The target is a low molecular weight protein-tyrosine-phosphatase from Paraburkholderia.

Target sequence: MSTSVLVLCDGNLCRSPMAAGILAHRLPELSVASAGIGAVVGHRADPLARELLIERGIDIDGHIARQVTLSMVTDATVIFVMTDVQKRFFESRYPFSTGRVFRLGHHRGIDVIDPYRKDRSVFEHVLSTIDTALDDWYVALREMNATVM

Starting minibinder sequence: MELKEAIKLMREQIKFFRKNGMDFFADALEDVLKLILSDKKSYKEFFKTIYFYLRFYLRLKKKKQ

Predicted starting complex, target first:
């Protein structure tokens, strides 16, 4: 049984689709999904997010924004959020998830900023932040996945 | 698992994680422990997390031998 990873941002249009796509690409043995805390339900990922990821050979065109549900939170082994504020809000809303919810940039003490409605250079900065953050997680995620087996 | 046993196991796991430079996992488990100690009736709500960390701890401890 593979590790279930749920990646959250607010709208589920930019940050979480990009992070989930990169993570699933690099660690295909993981079960990775994304959702939004205040999702723009039914919308595709941001055009810039899709463009930047396809330039890396990662196709997220099939992504449809969806609202995080109780069952998603209950079922996920690991939950990533983009900011410390989101982490605290989420743990308050779902106290039983404490210990399974992590800020993506935890190891660097950083938030992943929201690029929504910003230009490509902001999206590139955000993507670079996501890359750096995920690099710090790959060893831990492999170990967690081995534990679930 | 009884509450007293769960608390004891979590404290042992936190100590192991700290000793082995895994402060990230220790911090996460300390957050859980603080919540359980503040509302002891809630501890069963955390069983998924407690059992995951127990299995994780046992796996890592075996690797250190």
């Amino acid at each position: 049984m593979s590790t279930s990873v749920l990646v959250l941002c607010d709208g589920n249009l930019c940050r979480s689709p990009m992070a989930a796509g990169i993570l699933a690409h690099r660690l295909p043995e993981l079960s990775v999904a994304s959702a939004g805390i205040g999702a723009v339900v039914g919308h595709r990922a941001d055009p810039l997010a899709r463009e930047l990821l396809i330039e890396r050979g990662i196709d997220i065109d099939g992504h449809i924004a969806r609202q995080v549900t109780l069952s998603m939170v209950t079922d996920a082994t690991v939950i990533f959020v983009m900011t410390d504020v989101q982490k605290r809000f989420f743990e308050s809303r779902y106290p039983f998830s404490t210990g399974r919810v992590f800020r993506l940039g935890h190891h660097r003490g950083i938030d992943v900023i929201d690029p929504y409605r910003k230009d490509r250079s902001v999206f590139e900065h955000v993507l670079s932040t996501i890359d750096t953050a995920l690099d710090d997680w790959y060893v831990a995620l492999r170990e967690m996945n081995a534990t679930v087996m | 698992m009884e509450l007293k046993e769960a608390i004891k196991l979590m404290r042992e796991q936190i100590k192991f994680f700290r000793k082995n430079g895994m402060d990230f996992f220790a911090d996460a488990l300390e957050d859980v422990l603080k919540l359980i100690l503040s509302d002891k009736k809630s501890y069963k709500e955390f069983f998924k997390t407690i059992y995951f960390y127990l299995r994780f701890y046992l796996r890592l401890k075996k690797k250190k031998q």

All structures here, and all gains, losses and neutral results, are computed rather than measured.

## Candidate 1: R59L

With R59L, predicted affinity is lower than for the starting design, which remains the reference. Arg59, in the binder's third helix, forms a salt bridge with target Glu143 and lies against Ala146 and Thr147. Leucine cannot pair with that charge, which may explain the drop, although the mutant is not placed reliably enough to inspect its contacts.

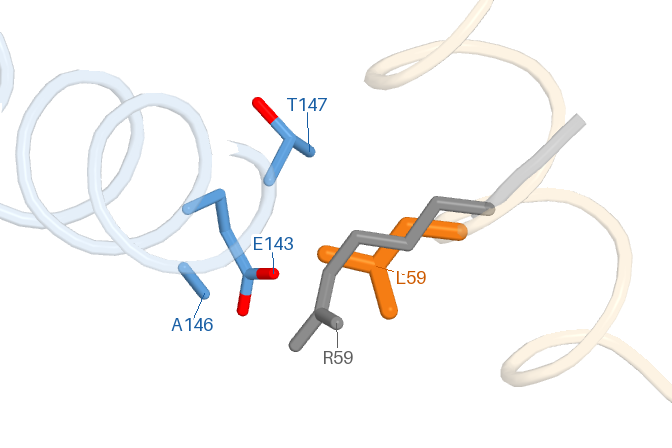
R59L, with the old side chain in gray, the new one in orange, and target Glu143, Ala146 and Thr147 in blue. Each close-up shows one of several predicted models, with close polar atoms joined by dashes; a bond that most other predictions lack is treated as absent in the text.

## Candidate 2: R59I

R59I is disfavored by the calculation and is dropped. Isoleucine still touches target Thr147 but loses Ala146 and the salt bridge to Glu143, and a new contact between binder Phe52 and target Val78 does not compensate. Both hydrophobic replacements fall short, suggesting that arginine's charge and reach matter here.

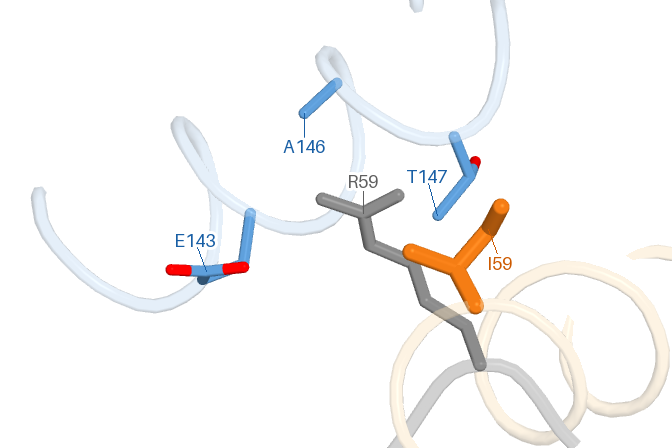
R59I beside target Glu143, Ala146 and Thr147.

## Candidate 3: L35H and F56Q

When L35H and F56Q are combined, predicted affinity falls sharply. In the reference, which stands, Leu35 of the second helix rests on target Thr98, and Phe56 of the third meets target Glu143. Making both side chains more polar plausibly weakens this packing, but the modelled complex is uncertain and neither mutation can be blamed alone.

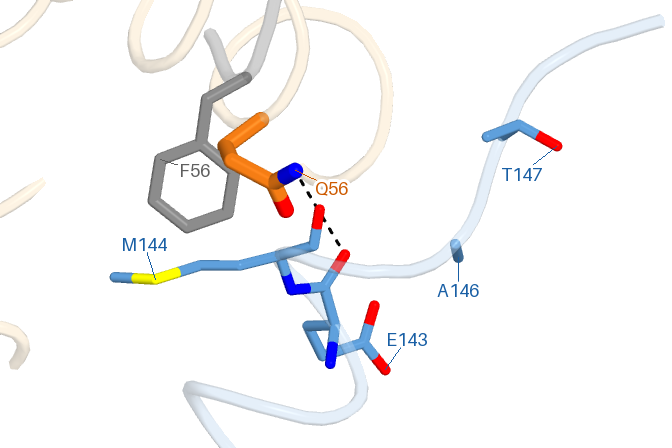
F56Q with target Glu143, Met144, Ala146 and Thr147.

## Candidate 4: F46L

F46L is predicted to be helpful and gives the new reference. Phe46, in the binder's third helix, contacts target Pro95 and Phe96, whereas leucine keeps only Phe96. Meanwhile, binder Ala28 gains contact with target Gly99 and Phe102. The smaller hydrophobic side chain may let the neighboring second helix settle closer to the target.

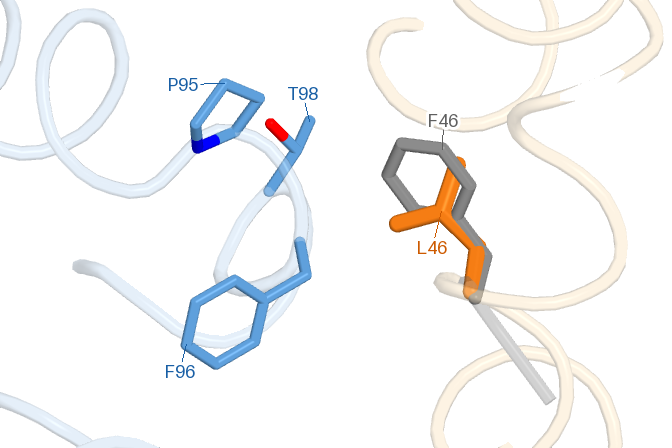
F46L near target Pro95, Phe96 and Thr98.

## Candidate 5: T49V and Y53H

Together, T49V and Y53H are predicted to be very damaging, and neither is kept. In the binder's third helix, Thr49 sits against target Gly99 and Arg100 and hydrogen-bonds to the latter, while Tyr53 hydrogen-bonds to the Gly99 backbone. Valine has no hydroxyl and histidine is shorter than tyrosine, so both bonds may be lost. The mutant yields no dependable binding geometry in which to check this.

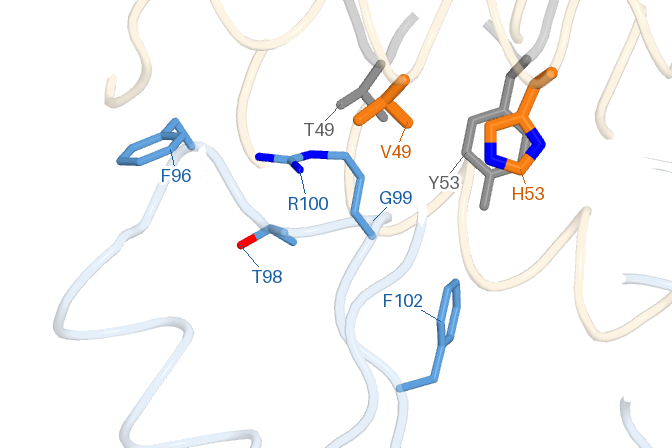
T49V and Y53H among target Phe96, Thr98, Gly99, Arg100 and Phe102.

## Candidate 6: Y53L

Predicted affinity is much lower with Y53L, so the binder keeps Tyr53. A leucine side chain cannot hydrogen-bond to the backbone of target Gly99, and the binder's placement becomes uncertain. Such a large effect from one mutation suggests that tyrosine is an anchor, through its hydroxyl, its ring or both.

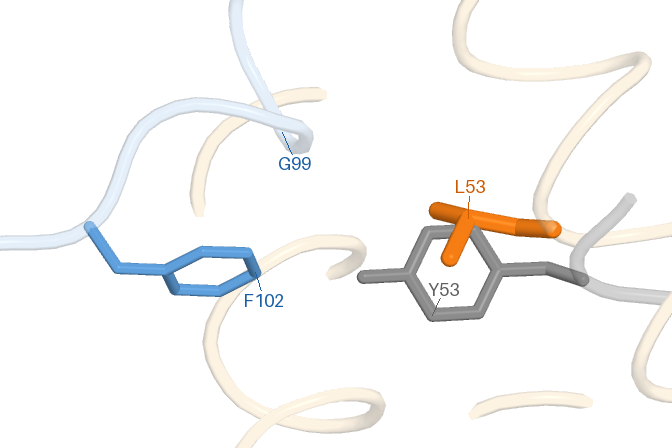
Y53L next to target Gly99 and Phe102.

## Candidate 7: F24A

With F24A, predicted affinity rises substantially, and this candidate becomes the reference. Phe24, in the binder's second helix, contacts target His106, His107, Trp137 and Ala140. Alanine instead meets Phe102, His106 and Trp137, and neighboring binder Phe25 gains target Phe102 and Trp137. The likely reading is that a bulky ring at position 24 keeps the helix from fitting closely against this aromatic patch.

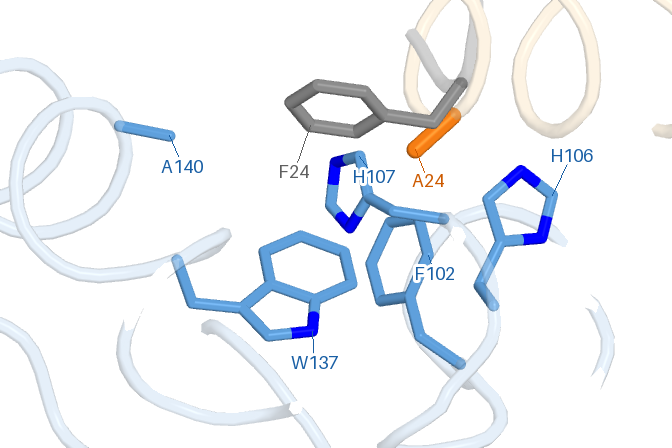
F24A with target Phe102, His106, His107, Trp137 and Ala140.

## Candidate 8: F52Y

The calculation disfavors F52Y, leaving the reference unchanged. Phe52, in the binder's third helix, nestles among target Thr77, Met144, Thr147 and Val148. Tyrosine keeps only Thr77 of these, hydrogen-bonding to the backbone of target Thr74 and Asp75 and touching Asp75 and Arg100. The binder shifts, and its Ala24 loses target Phe102 and His106. The new polar bonds apparently do not repay the lost packing.

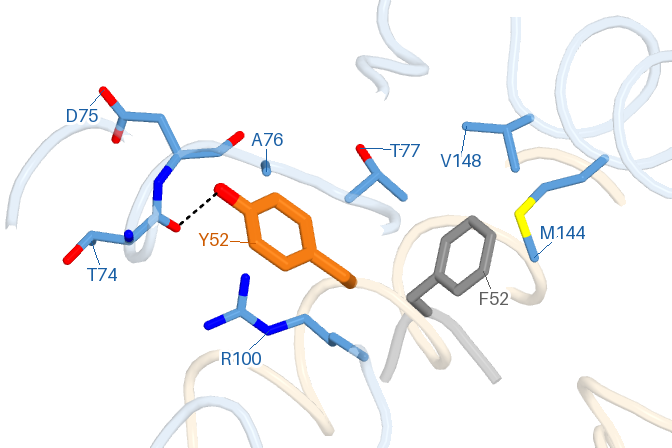
F52Y amid target Thr74, Asp75, Ala76, Thr77, Arg100, Met144 and Val148.

## Candidate 9: L46A and Y53V

L46A with Y53V is predicted to be highly harmful and is discarded. Binder Ala46 loses the contact that leucine makes with target Phe96. Binder Val53 only grazes target Thr98 and makes no bond to Gly99. The binder moves so that its Tyr57 bonds to the Gly99 backbone instead, while its Thr49 loses the bond to target Arg100. This fits a need for Tyr53, though L46A may contribute.

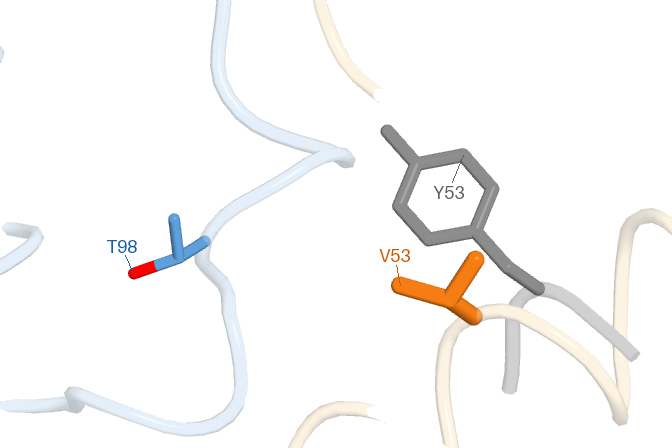
Y53V near target Thr98, with the old binder laid onto the new pose.

## Candidate 10: K48T

Predicted affinity falls steeply with K48T, and Lys48 stays. This residue of the binder's third helix only brushes target Thr74, and threonine makes similarly faint contact with Thr74, Phe96 and Arg100. The binder repositions, gaining some contacts but separating its Ala24 from target His106 and its Leu35 from target Thr98. The local contacts do not explain so large a loss.

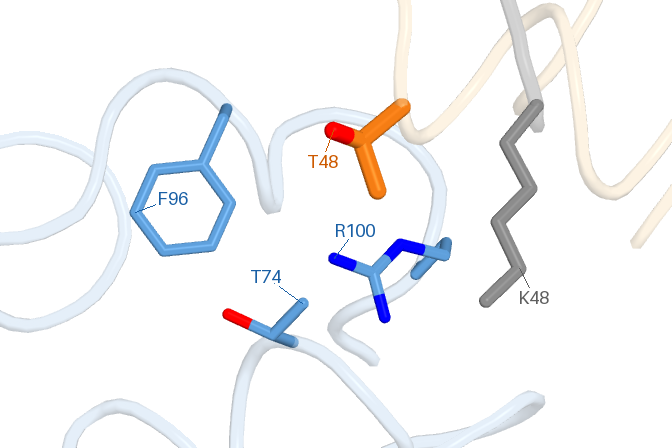
K48T beside target Thr74, Phe96 and Arg100.

## Candidate 11: A28G and L46E

The pair A28G and L46E is strongly disfavored by the calculation, so the reference holds. Without alanine's methyl group, binder Gly28 only skims target Gly99 and Phe102. Binder Glu46 has no lasting target contact, where leucine lies against Phe96. A charge probably suits that aromatic surface poorly, but this candidate does not separate the two mutations.

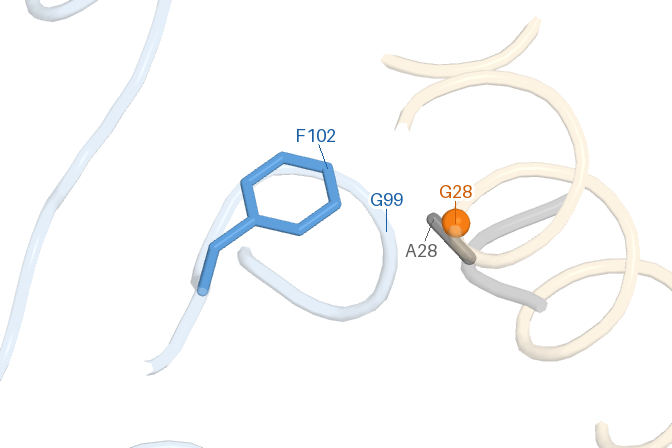
A28G opposite target Gly99 and Phe102.

## Candidate 12: F56M and K63Y

Combining F56M and K63Y gives a lower predicted affinity, and neither is carried forward. In the reference, binder Phe56 spans target Glu143, Met144 and Thr147, but methionine retains only Met144. Further along the third helix, tyrosine trades the salt bridge between Lys63 and target Glu143 for a glancing contact with Ala146. Either loss could account for the result.

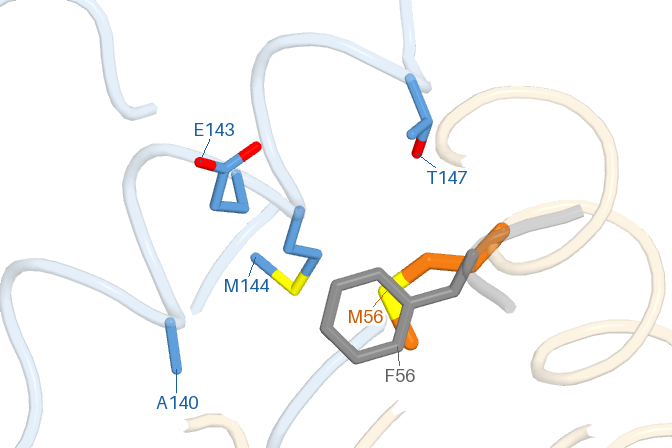
F56M with target Ala140, Glu143, Met144 and Thr147.

## Candidate 13: D31A and F56I

D31A plus F56I is predicted to be harmful and is set aside. Asp31, in the binder's second helix, lies near the like charge of target Glu91. Alanine removes that pairing and lightly touches target Thr98. However, binder Ile56 keeps only target Thr147, and binder Thr49 loses its hydrogen bond to target Arg100. These losses may outweigh any relief of repulsion.

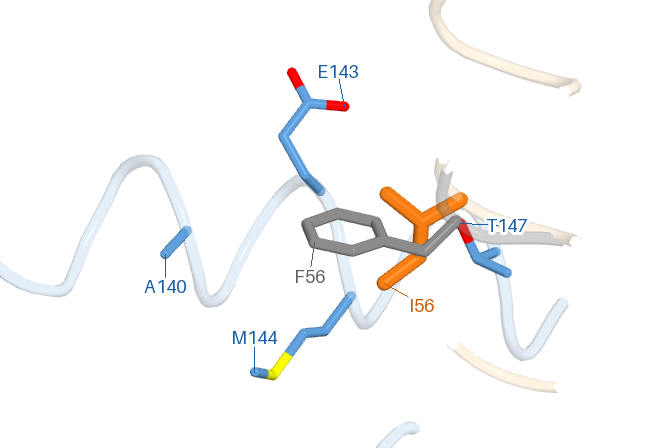
F56I near target Ala140, Glu143, Met144 and Thr147.

## Candidate 14: D31L

With D31L, predicted affinity is far lower, so the binder retains Asp31. Removing a negative charge near target Glu91 might seem useful, yet the mutant has no well-defined position on the target. The reference contacts do not explain this, and it shows that a nearby like charge is not sufficient reason to make a residue hydrophobic.

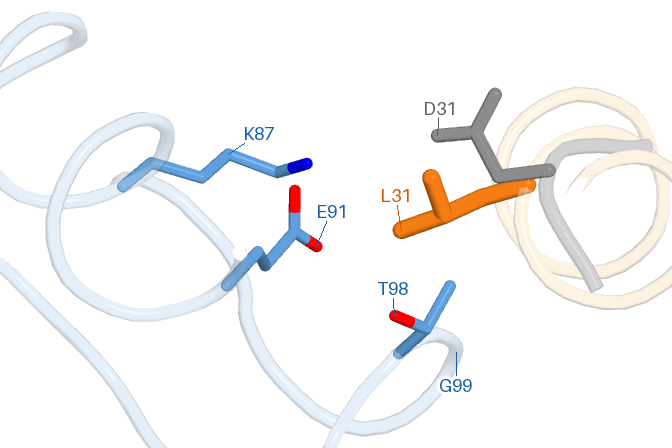
D31L laid onto the earlier design's pose, with target Lys87, Glu91, Thr98 and Gly99.

## Candidate 15: E12K and F56L

E12K with F56L is predicted to be advantageous, and both enter the reference. Position 12, in the binder's first helix, has no persistent target contact before or after. Binder Leu56 keeps target Glu143 but gives up Met144 and Thr147. Elsewhere, binder Met22 gains target Ala140 and Glu143, and binder Lys48 hydrogen-bonds to the backbone of target Thr74, while binder Ala24 and Phe25 lose some packing. The benefit could reflect this adjusted fit or the more positive overall charge, so neither mutation can take sole credit.

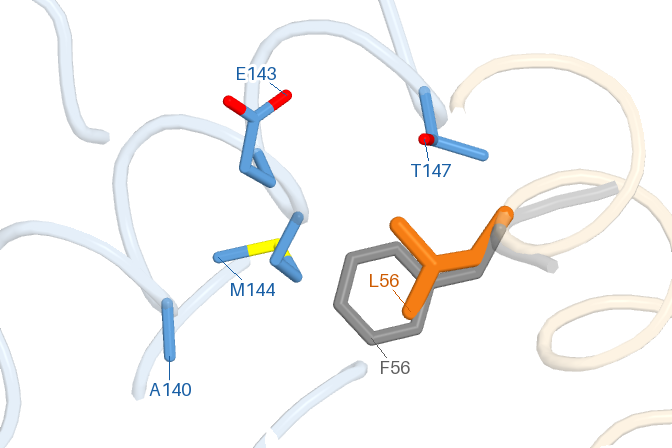
F56L beside target Ala140, Glu143, Met144 and Thr147.

## Candidate 16: A28G

On its own, A28G is predicted to be tolerated, with about the same result as the reference, which keeps Ala28. Contact with target Gly99 and Phe102 fades, but binder Phe25 gains target Val78 and Met144, and binder Asp31 forms a salt bridge with target Lys87. These changes may balance out. This points to L46E as the likelier problem in candidate 11, although the reference has changed since then.

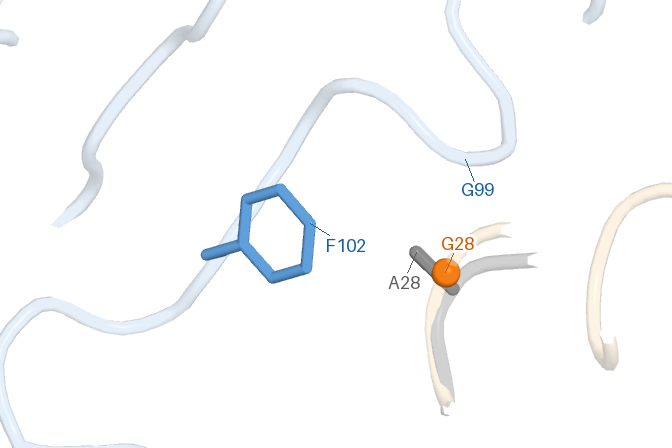
A28G with target Gly99 and Phe102.

## Candidate 17: A24F and E45Y

Predicted affinity falls with A24F and E45Y, and neither is adopted. The restored binder Phe24 touches target His107, Trp137 and Ala140, but both it and Phe25 lose target Phe102. Tyr45, in the binder's third helix, adds target Pro95 to the Phe96 contact that glutamate already makes. The outcome agrees with the earlier preference for alanine at position 24, though the effect of E45Y is not isolated.

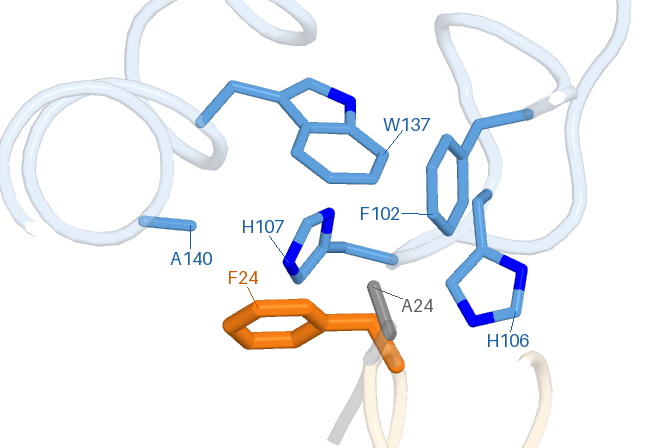
A24F among target Phe102, His106, His107, Trp137 and Ala140.

## Final design

The best design is candidate 15, which carries E12K, F24A, F46L and F56L. Its predicted affinity is far higher than that of the start, and its interface is modelled with confidence.

Final sequence: MELKEAIKLMRKQIKFFRKNGMDAFADALEDVLKLILSDKKSYKELFKTIYFYLRLYLRLKKKKQ

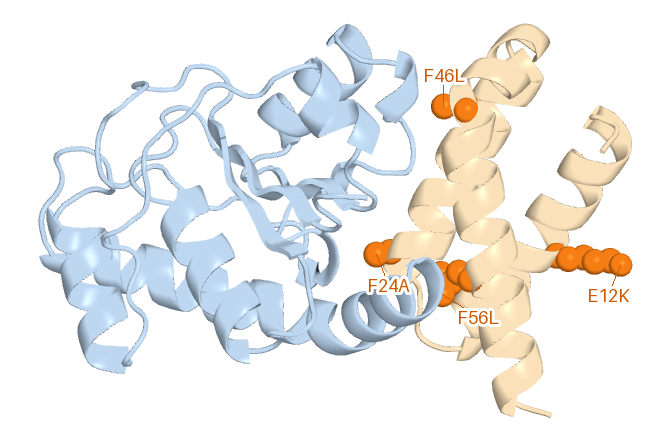
The whole final complex, with the target in pale blue, the binder in pale orange and side chains that differ from the start as orange spheres.

## What this target wants from a binder

The predictions favor a binder whose third helix combines specific polar bonds with hydrophobic packing. Tyr53 hydrogen-bonds to the backbone of target Gly99, Arg59 pairs with target Glu143, and Phe52 fits among target Thr77, Met144, Thr147 and Val148. Binder Thr49 and Lys63 add bonds to target Arg100 and Glu143, respectively, though their value is inferred only from paired mutations.

Elsewhere, the calculation favors modest bulk. Alanine suits binder position 24, where it and Phe25 meet target Phe102, and leucine suits position 46, against target Phe96. Leucine at binder position 56 is favored in combination with Lys12.

The predictions argue against shortening binder Tyr53, putting aliphatic residues in place of Arg59, adding a hydroxyl to Phe52 or restoring the ring at position 24. They also favor Asp31 over leucine and Lys48 over threonine, even though the contacts at those binder positions give little warning.